Antibody variants against the ribosomal processing protease Prp

A lysine, with its long hydrocarbon stem and charged tip, projected from a helix at the site studied here, flanked by a leucine and a glutamine. It belonged to the target, the ribosomal processing cysteine protease Prp from Bacillota. The binder was an antibody Fv, and its heavy chain (HC) and light chain (LC) were each numbered sequentially. Nothing was measured at the bench: every structure and binding outcome was a computed prediction.

Target sequence: MITVKIERNKDNNIIAFWAQGHAEYAPYGEDIICAAISAILQTAVFGLQEYLELKPDVSTDDGWLNCRLQSKLACDQEVKAILETMLVGLKETAKAYSDYIKIEEV

Starting design: VH: QVQLVQSGAEVKKPGASVKVSCKASGYTFKYQFINWMRQAPGQGLEWMGWIYPKDGTTTYADKFQGRVTFTLDTSISTAYMELSRLRSDDTAVYYCARETGEDINISALDIWGQGTLVTVSS VL: DVVMTQSPLSLPVTLGQPASISCRSSQSLRFSPNNSFLHWYLQKPGQSPQLLIYEASNRASGVPDRFSGSGSGTDFTLKISRVEAEDVGVYYCMQDLESPYTFGQGTKLEIK

Computed backbone of the complex, before any changes:
Amino acid sequence: MITVKIERNKDNNIIAFWAQGHAEYAPYGEDIICAAISAILQTAVFGLQEYLELKPDVSTDDGWLNCRLQSKLACDQEVKAILETMLVGLKETAKAYSDYIKIEEV
Amino acid sequence: QVQLVQSGAEVKKPGASVKVSCKASGYTFKYQFINWMRQAPGQGLEWMGWIYPKDGTTTYADKFQGRVTFTLDTSISTAYMELSRLRSDDTAVYYCARETGEDINISALDIWGQGTLVTVSS
Amino acid sequence: DVVMTQSPLSLPVTLGQPASISCRSSQSLRFSPNNSFLHWYLQKPGQSPQLLIYEASNRASGVPDRFSGSGSGTDFTLKISRVEAEDVGVYYCMQDLESPYTFGQGTKLEIK
Repeated sequence: MITVKIERNKDNNIIAFWAQGHAEYAPYGEDIICAAISAILQTAVFGLQEYLELKPDVSTDDGWLNCRLQSKLACDQEVKAILETMLVGLKETAKAYSDYIKIEEV
Repeated sequence: QVQLVQSGAEVKKPGASVKVSCKASGYTFKYQFINWMRQAPGQGLEWMGWIYPKDGTTTYADKFQGRVTFTLDTSISTAYMELSRLRSDDTAVYYCARETGEDINISALDIWGQGTLVTVSS
Repeated sequence: DVVMTQSPLSLPVTLGQPASISCRSSQSLRFSPNNSFLHWYLQKPGQSPQLLIYEASNRASGVPDRFSGSGSGTDFTLKISRVEAEDVGVYYCMQDLESPYTFGQGTKLEIK
């Protein structure tokens, strides 16, 4: 089970996201579910870093991306568009693989 | 070369206003918060607020709310701080600083202007 | 408001000896599990402040390795392993996790 965690500030804007766990869909390195989640998360991070030229706090924990940005940046309309699009992609992927992916608001 | 260059020293009378400029060069001005600080003679640093160049959003420390205004001229990569109804205890060096820079992955005030002395006296 | 308390406020040091400055915040400065938004600045005589340490422990570009930062949460320390004449000035800790951003009172480092 892959769990994707989403944290929002008081204005309901995404300020952090990370993933944990393993899908156990293809245990011999052909796990397309882990690859799909990783691509969605990394695309959002690249949108923030390369398109908007922002510097969110990005790290890797147990092979999963962890991203956090300051609350004041989360209200930026372009930041919101990138992160909400990421969440839409995550939710649609989770619908397709509901036995393997869980999205949690924290 | 990344730098912030501020306008020159000013002498003002109580009740007047002062407008300090902060011109940025060597980086993409649009995305980097500009913070304003001041330092009274012999005293520590005091944060006044920030402005976000992308959309002009501001936050002011409560102490200055109603007296301070931050503005921009993005065509010349310049931020402004205006302080009104000056008092003698507003005598200080005023600094602008960039909060985060594209050259380093940090979330601190990494580039500071040279400071602008504002003296308020009769 | 987050209160930043520095100790000591005055620090006379003999050249070549170590120095240590403490900074305590009234609430946690942890931004993420591995990062605290606590920064150290040095203001040399007659100059603007300059960034020394960011996010508690990371040296800014060009800062000598005799400077180190440590701590997390509410208690932070700046250390200078061997004080040099060029280290004279006022050291400030600062938090930028929560508005309003706040500085410590400053620690004036002087050569004996």

In the starting complex that lysine, target K72, lay against HC F33 and HC W50, formed a salt bridge with HC E99 and hydrogen-bonded to LC Y101. HC Y52 and HC K54 met an acidic patch made by target D76 and E78, while the first LC loop, CDR-L1, covered target D57 and the stretch from R68 to Q70. Each trial altered the best design so far, called the working design, and was compared with it.

Following HC K54H + LC N35R in the first trial, the complex was predicted to be less stable. HC K54, in CDR-H2, had formed salt bridges with target D76 and E78, and LC N35, in CDR-L1, had hydrogen-bonded to target D57. The variant could not be placed reliably on the target, so its contacts were unknown. Histidine is shorter than lysine and mostly uncharged, which probably suited the acidic patch poorly, although the bulky arginine may also have contributed.

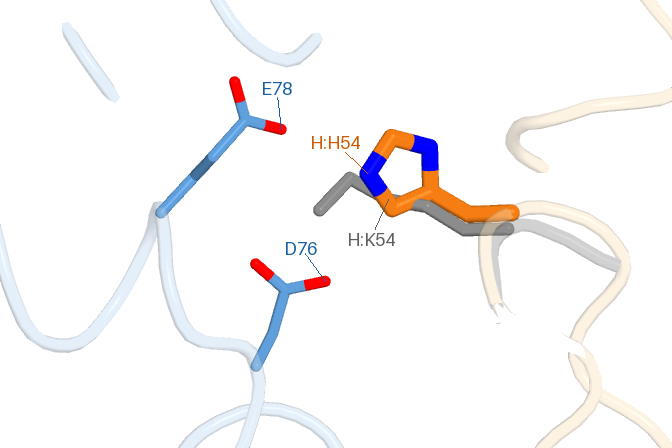
HC K54H overlaid on the earlier pose near target D76 and E78, with the old side chain gray, the new one orange and target residues blue. The close-ups each come from a single predicted structure, whose polar contacts are dashed; only those that persist from model to model count as bonds in the text.

Under HC Y31F + LC S32Y, the predicted affinity moved downward. HC Y31, in CDR-H1, had only grazed target E78, whereas LC S32, in CDR-L1, had hydrogen-bonded to target D57. No dependable pose emerged. A tyrosine ring may not have fitted where a small serine served, but the loss of the HC hydroxyl could not be excluded as a cause.

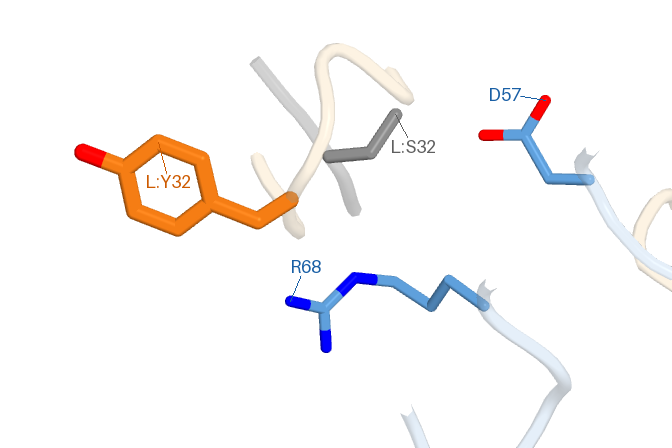
LC S32Y overlaid on the earlier pose, beside target D57 and R68.

Carrying HC E99R + LC N35E, the binder was expected to bind worse than the working design. HC E99, in CDR-H3, had paired with target K72, and LC N35 with target D57. The new arrangement was uncertain, but in the old one each replacement would have brought like charges together, arginine by lysine and glutamate by aspartate. Either repulsion could have mattered.

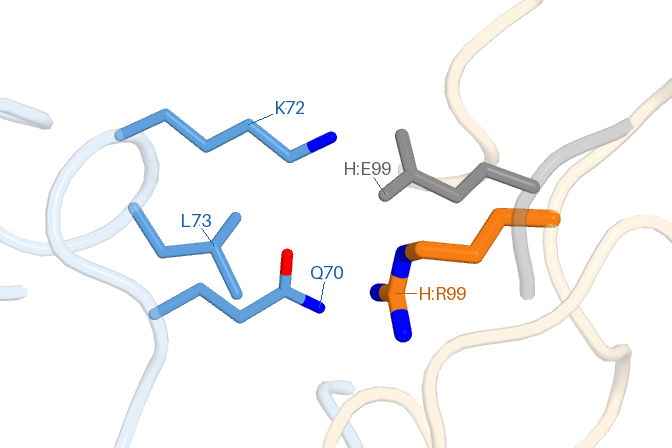
HC E99R overlaid on the earlier pose, with target Q70, K72 and L73.

The computed binding outcome for HC F33Q, relative to the working design, was a loss. This CDR-H1 phenylalanine had rested against target K72 and L73, and the glutamine variant gave no trustworthy pose. A flat nonpolar ring can cover both a lysine stem and a leucine, and a flexible polar amide was probably a poor substitute.

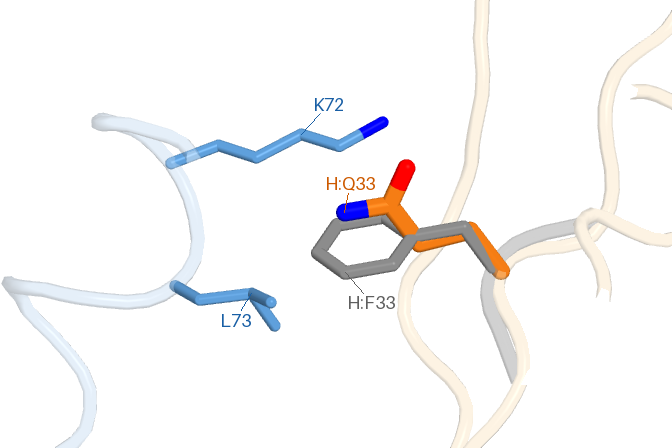
HC F33Q overlaid on the earlier pose, beside target K72 and L73.

The modelled interaction of the HC K54Y + LC D96Q variant lost strength against the working design. LC D96, in CDR-L3, had made no lasting target contact, while HC K54 had supplied the positive charge facing target D76 and E78. The new contacts were unresolved. Both trials that replaced this lysine had fared worse, suggesting that its charge mattered, though neither changed it alone.

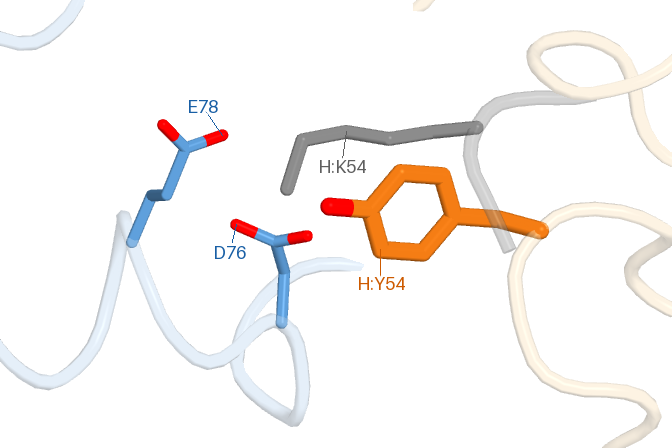
HC K54Y with target D76 and E78.

Following HC F33V, the predicted complex was less stable. The ring that had covered target K72 and L73 gave way to a short branched side chain, and the variant could not be positioned with certainty. Since valine is also nonpolar, hydrophobicity alone seemed insufficient, and the reach or flat face of phenylalanine probably counted too.

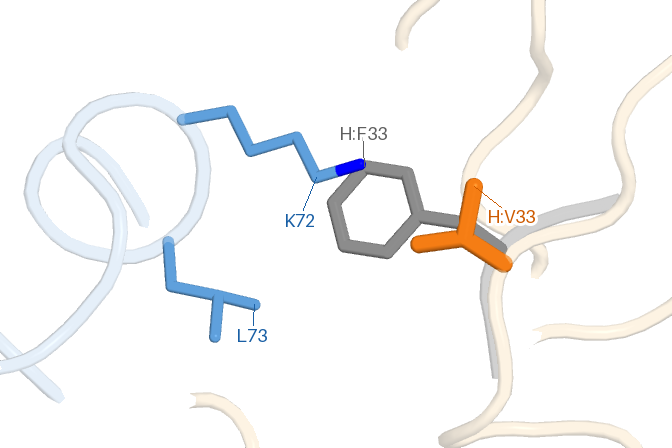
HC F33V overlaid on the earlier pose, next to target K72 and L73.

Under LC Y101S, the computed affinity hardly moved. This CDR-L3 tyrosine had hydrogen-bonded to target K72, and serine made no persistent contact. Elsewhere LC N35 lost its bond to target D57, while LC S32 settled against that residue, HC T57 met target C75 and HC S107 hydrogen-bonded to target Q70. These gains may have offset the losses. The starting sequence remained the working design.

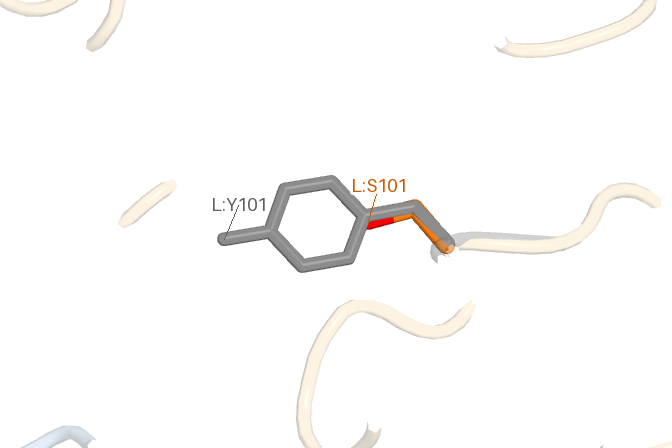
LC Y101S with the old binder overlaid on the new pose and no target residue near enough to draw.

Carrying HC E99P + LC N34D, the binder was predicted to bind far better than the working design. Proline gave up the salt bridge to target K72 and only brushed that residue, and LC position 34, in CDR-L1, had no regular contact before or after. The pose shifted, bringing HC F33, W50 and Y52 against target C75. LC S32 and N35 lost their hydrogen bonds to target D57, and HC K54 no longer packed against target D76.

Proline restricts the backbone and may have reshaped CDR-H3 so that the aromatic rings could gather around the cysteine, a fairly nonpolar residue. Such packing can outweigh a salt bridge, whose partners pay a price for leaving water. The trial did not separate the replacements, however, and both were carried forward.

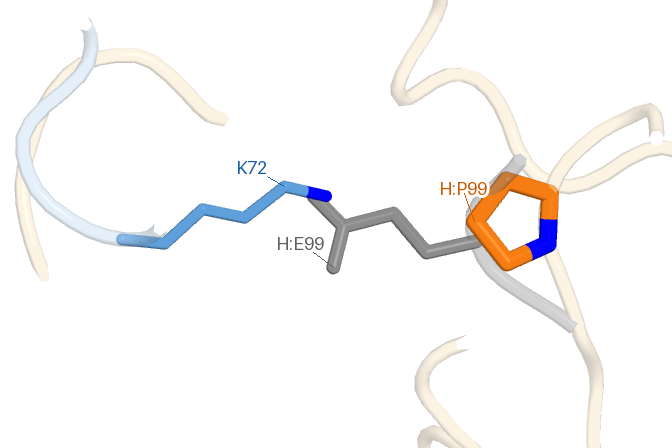
HC E99P beside target K72, with the old binder overlaid on the new pose.

For HC S107H + LC F31Y, the predicted outcome against the new working design was a large loss. HC S107, in CDR-H3, had lightly touched target K72, and LC F31, in CDR-L1, had lain across target D57, R68, L69 and Q70. No reliable pose was found. Both replacements added bulk, so crowding at either position was plausible.

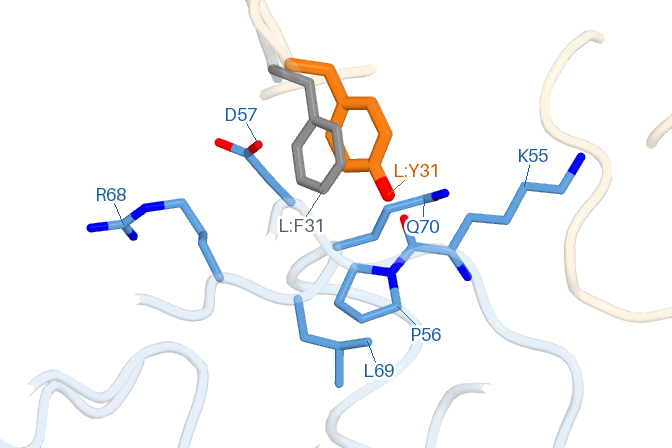
LC F31Y overlaid on the earlier pose, among target K55, P56, D57, R68, L69 and Q70.

The interaction made by the HC F33Y variant lost much of its predicted strength. Phenylalanine had been seated against target K72 and C75, and where tyrosine would sit was unclear. The only addition was a hydroxyl, which suggested a snug, nonpolar space with no room or no hydrogen-bond partner for it.

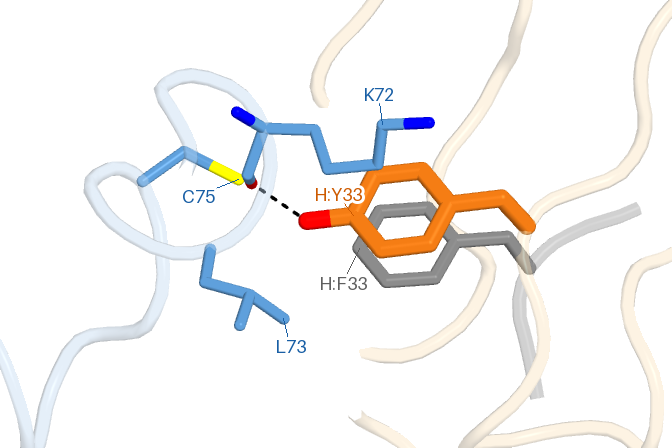
HC F33Y with target K72, L73 and C75.

Following HC F33G, the modelled complex was far less stable. Glycine left no side chain to cover target K72 and C75, may have loosened the loop, and yielded no convincing pose. With glutamine, valine, tyrosine and glycine all disfavored, the position appeared to need both the size and the nonpolar character of phenylalanine.

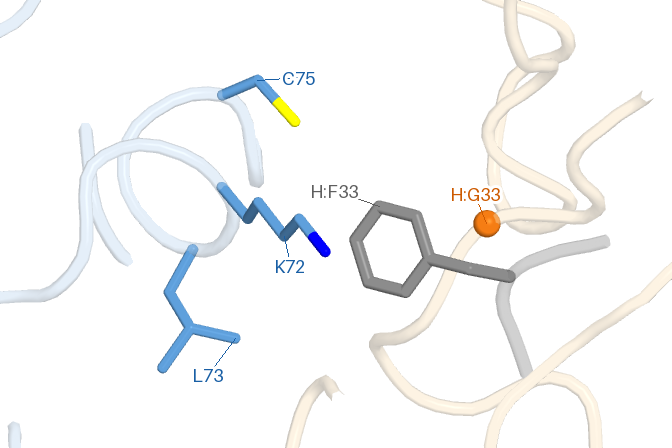
HC F33G with target K72, L73 and C75.

Under HC P53V, the predicted affinity moved upward. Neither residue at this CDR-H2 position held a contact with the target, but the surroundings changed. HC Y31 gained a hydrogen bond to the backbone of target L52 and leaned on target L54, and HC K54 packed against target D76 again. In exchange, HC D103 lost a salt bridge to target K55, and HC N105 let go of target L54 and the backbone of E53. Removing proline may have let CDR-H2 and the neighboring loops settle more favorably. The valine joined the working design.

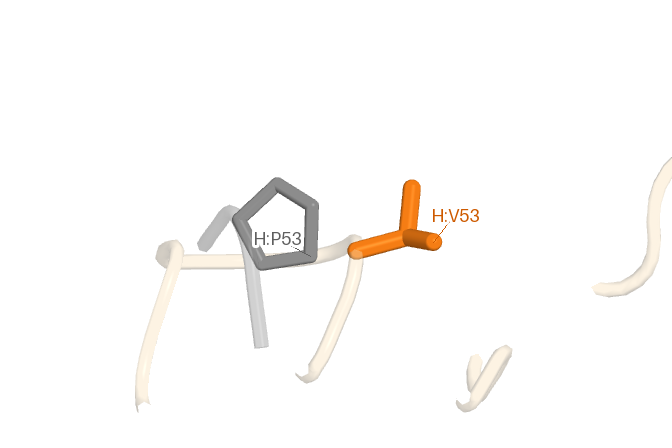
HC P53V, with no target residue close enough to draw.

Carrying HC N105D, the binder was expected to bind much like the working design. This CDR-H3 asparagine had made a backbone hydrogen bond to target Q70, and aspartate kept no consistent contact. Either that bond was worth little or something compensated, perhaps a loose attraction to target K55. Asparagine was retained.

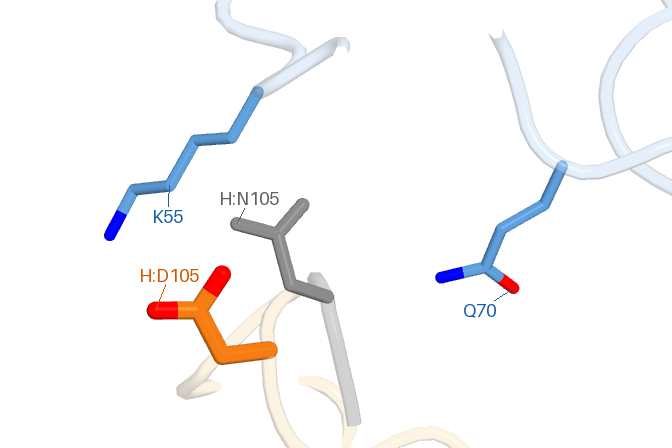
HC N105D with target K55 and Q70.

The computed binding outcome for HC F29Y, compared with the working design, was a gain. Phenylalanine at this CDR-H1 position had no sustained contact, and tyrosine just reached target E53. So faint a contact did not explain the improvement, although a hydroxyl is a reasonable neighbor for a glutamate. The replacement was carried forward.

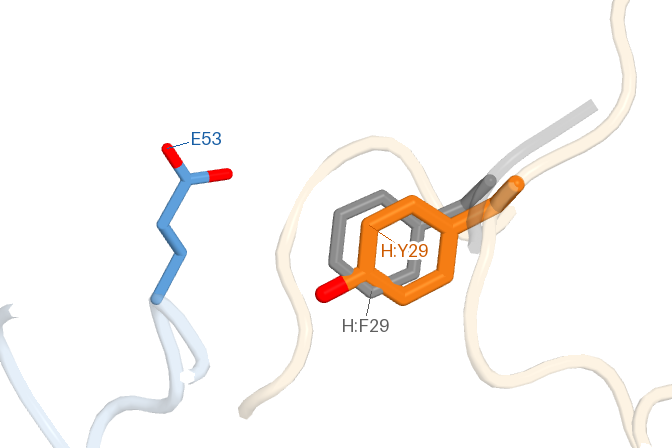
HC F29Y beside target E53.

The modelled interaction of the HC I104P + LC D34N variant kept about the strength of the working design. In CDR-H3, isoleucine had lain against target K55 and L73, whereas proline lay against L54 and K55, and both made a backbone hydrogen bond to target Q70. One nonpolar contact seemed to stand in for another. LC position 34 again had no stable partner. Restoring its asparagine without evident cost hinted that HC E99P had driven the earlier large gain, though the accompanying replacement left this unproven. Neither replacement was kept.

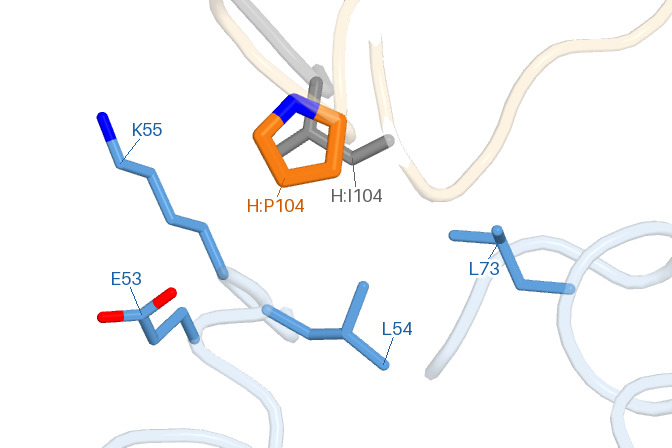
HC I104P with target E53, L54, K55 and L73.

Following LC N35V, the complex was predicted to be about equally stable. This asparagine had lost its hydrogen bond to target D57 when the pose shifted, and neither it nor valine now engaged the target steadily. That probably explained why a nonpolar residue was tolerated. The working design stayed unchanged.

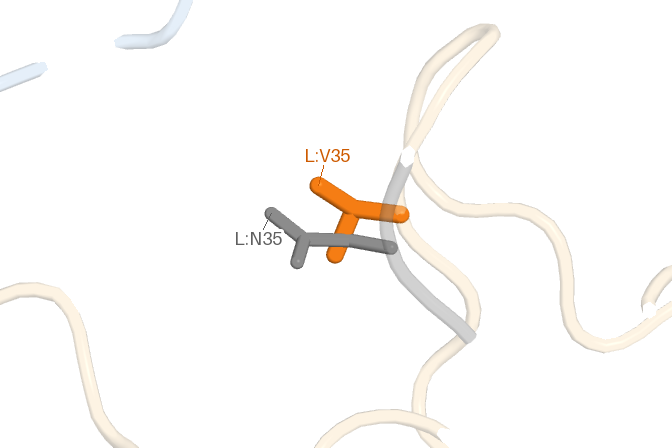
LC N35V, with no target residue within drawing distance.

The best design overall carried HC F29Y + HC P53V + HC E99P + LC N34D. It was predicted to bind far better than the start, and its interface was modelled with confidence.

Final design: VH: QVQLVQSGAEVKKPGASVKVSCKASGYTYKYQFINWMRQAPGQGLEWMGWIYVKDGTTTYADKFQGRVTFTLDTSISTAYMELSRLRSDDTAVYYCARPTGEDINISALDIWGQGTLVTVSS VL: DVVMTQSPLSLPVTLGQPASISCRSSQSLRFSPDNSFLHWYLQKPGQSPQLLIYEASNRASGVPDRFSGSGSGTDFTLKISRVEAEDVGVYYCMQDLESPYTFGQGTKLEIK

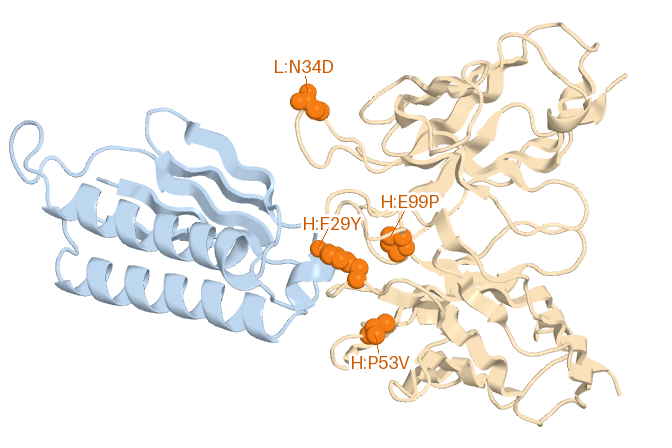
The whole final complex, with the target pale blue, the binder pale orange and the side chains that differ from the start as orange spheres.

Taken together, the predictions favored aromatic cover for the target's helical K72, L73 and C75, supplied by HC F33, W50 and Y52 with help from HC T57. Beside it they favored a positive side chain at HC 54, facing target D76 and E78. The interface also drew on a tyrosine at HC 31 for target L52, L54 and L73, a nonpolar residue at HC 104 with a backbone bond to target Q70, and the rings of LC F31 and F37 around that glutamine. Residues with little direct contact mattered as well: valine at HC 53, tyrosine at HC 29 and probably proline at HC 99.

The predictions argued most clearly against making HC F33 smaller or more polar, even by a hydroxyl. Paired trials also cautioned against removing the charge at HC 54, placing like charges opposite target K72 or D57, and adding bulk at LC 31, LC 32 or HC 107. The starting salt bridge to target K72 and the hydrogen bonds to target D57 were dispensable in the favored pose, where aromatic rings closed around target C75.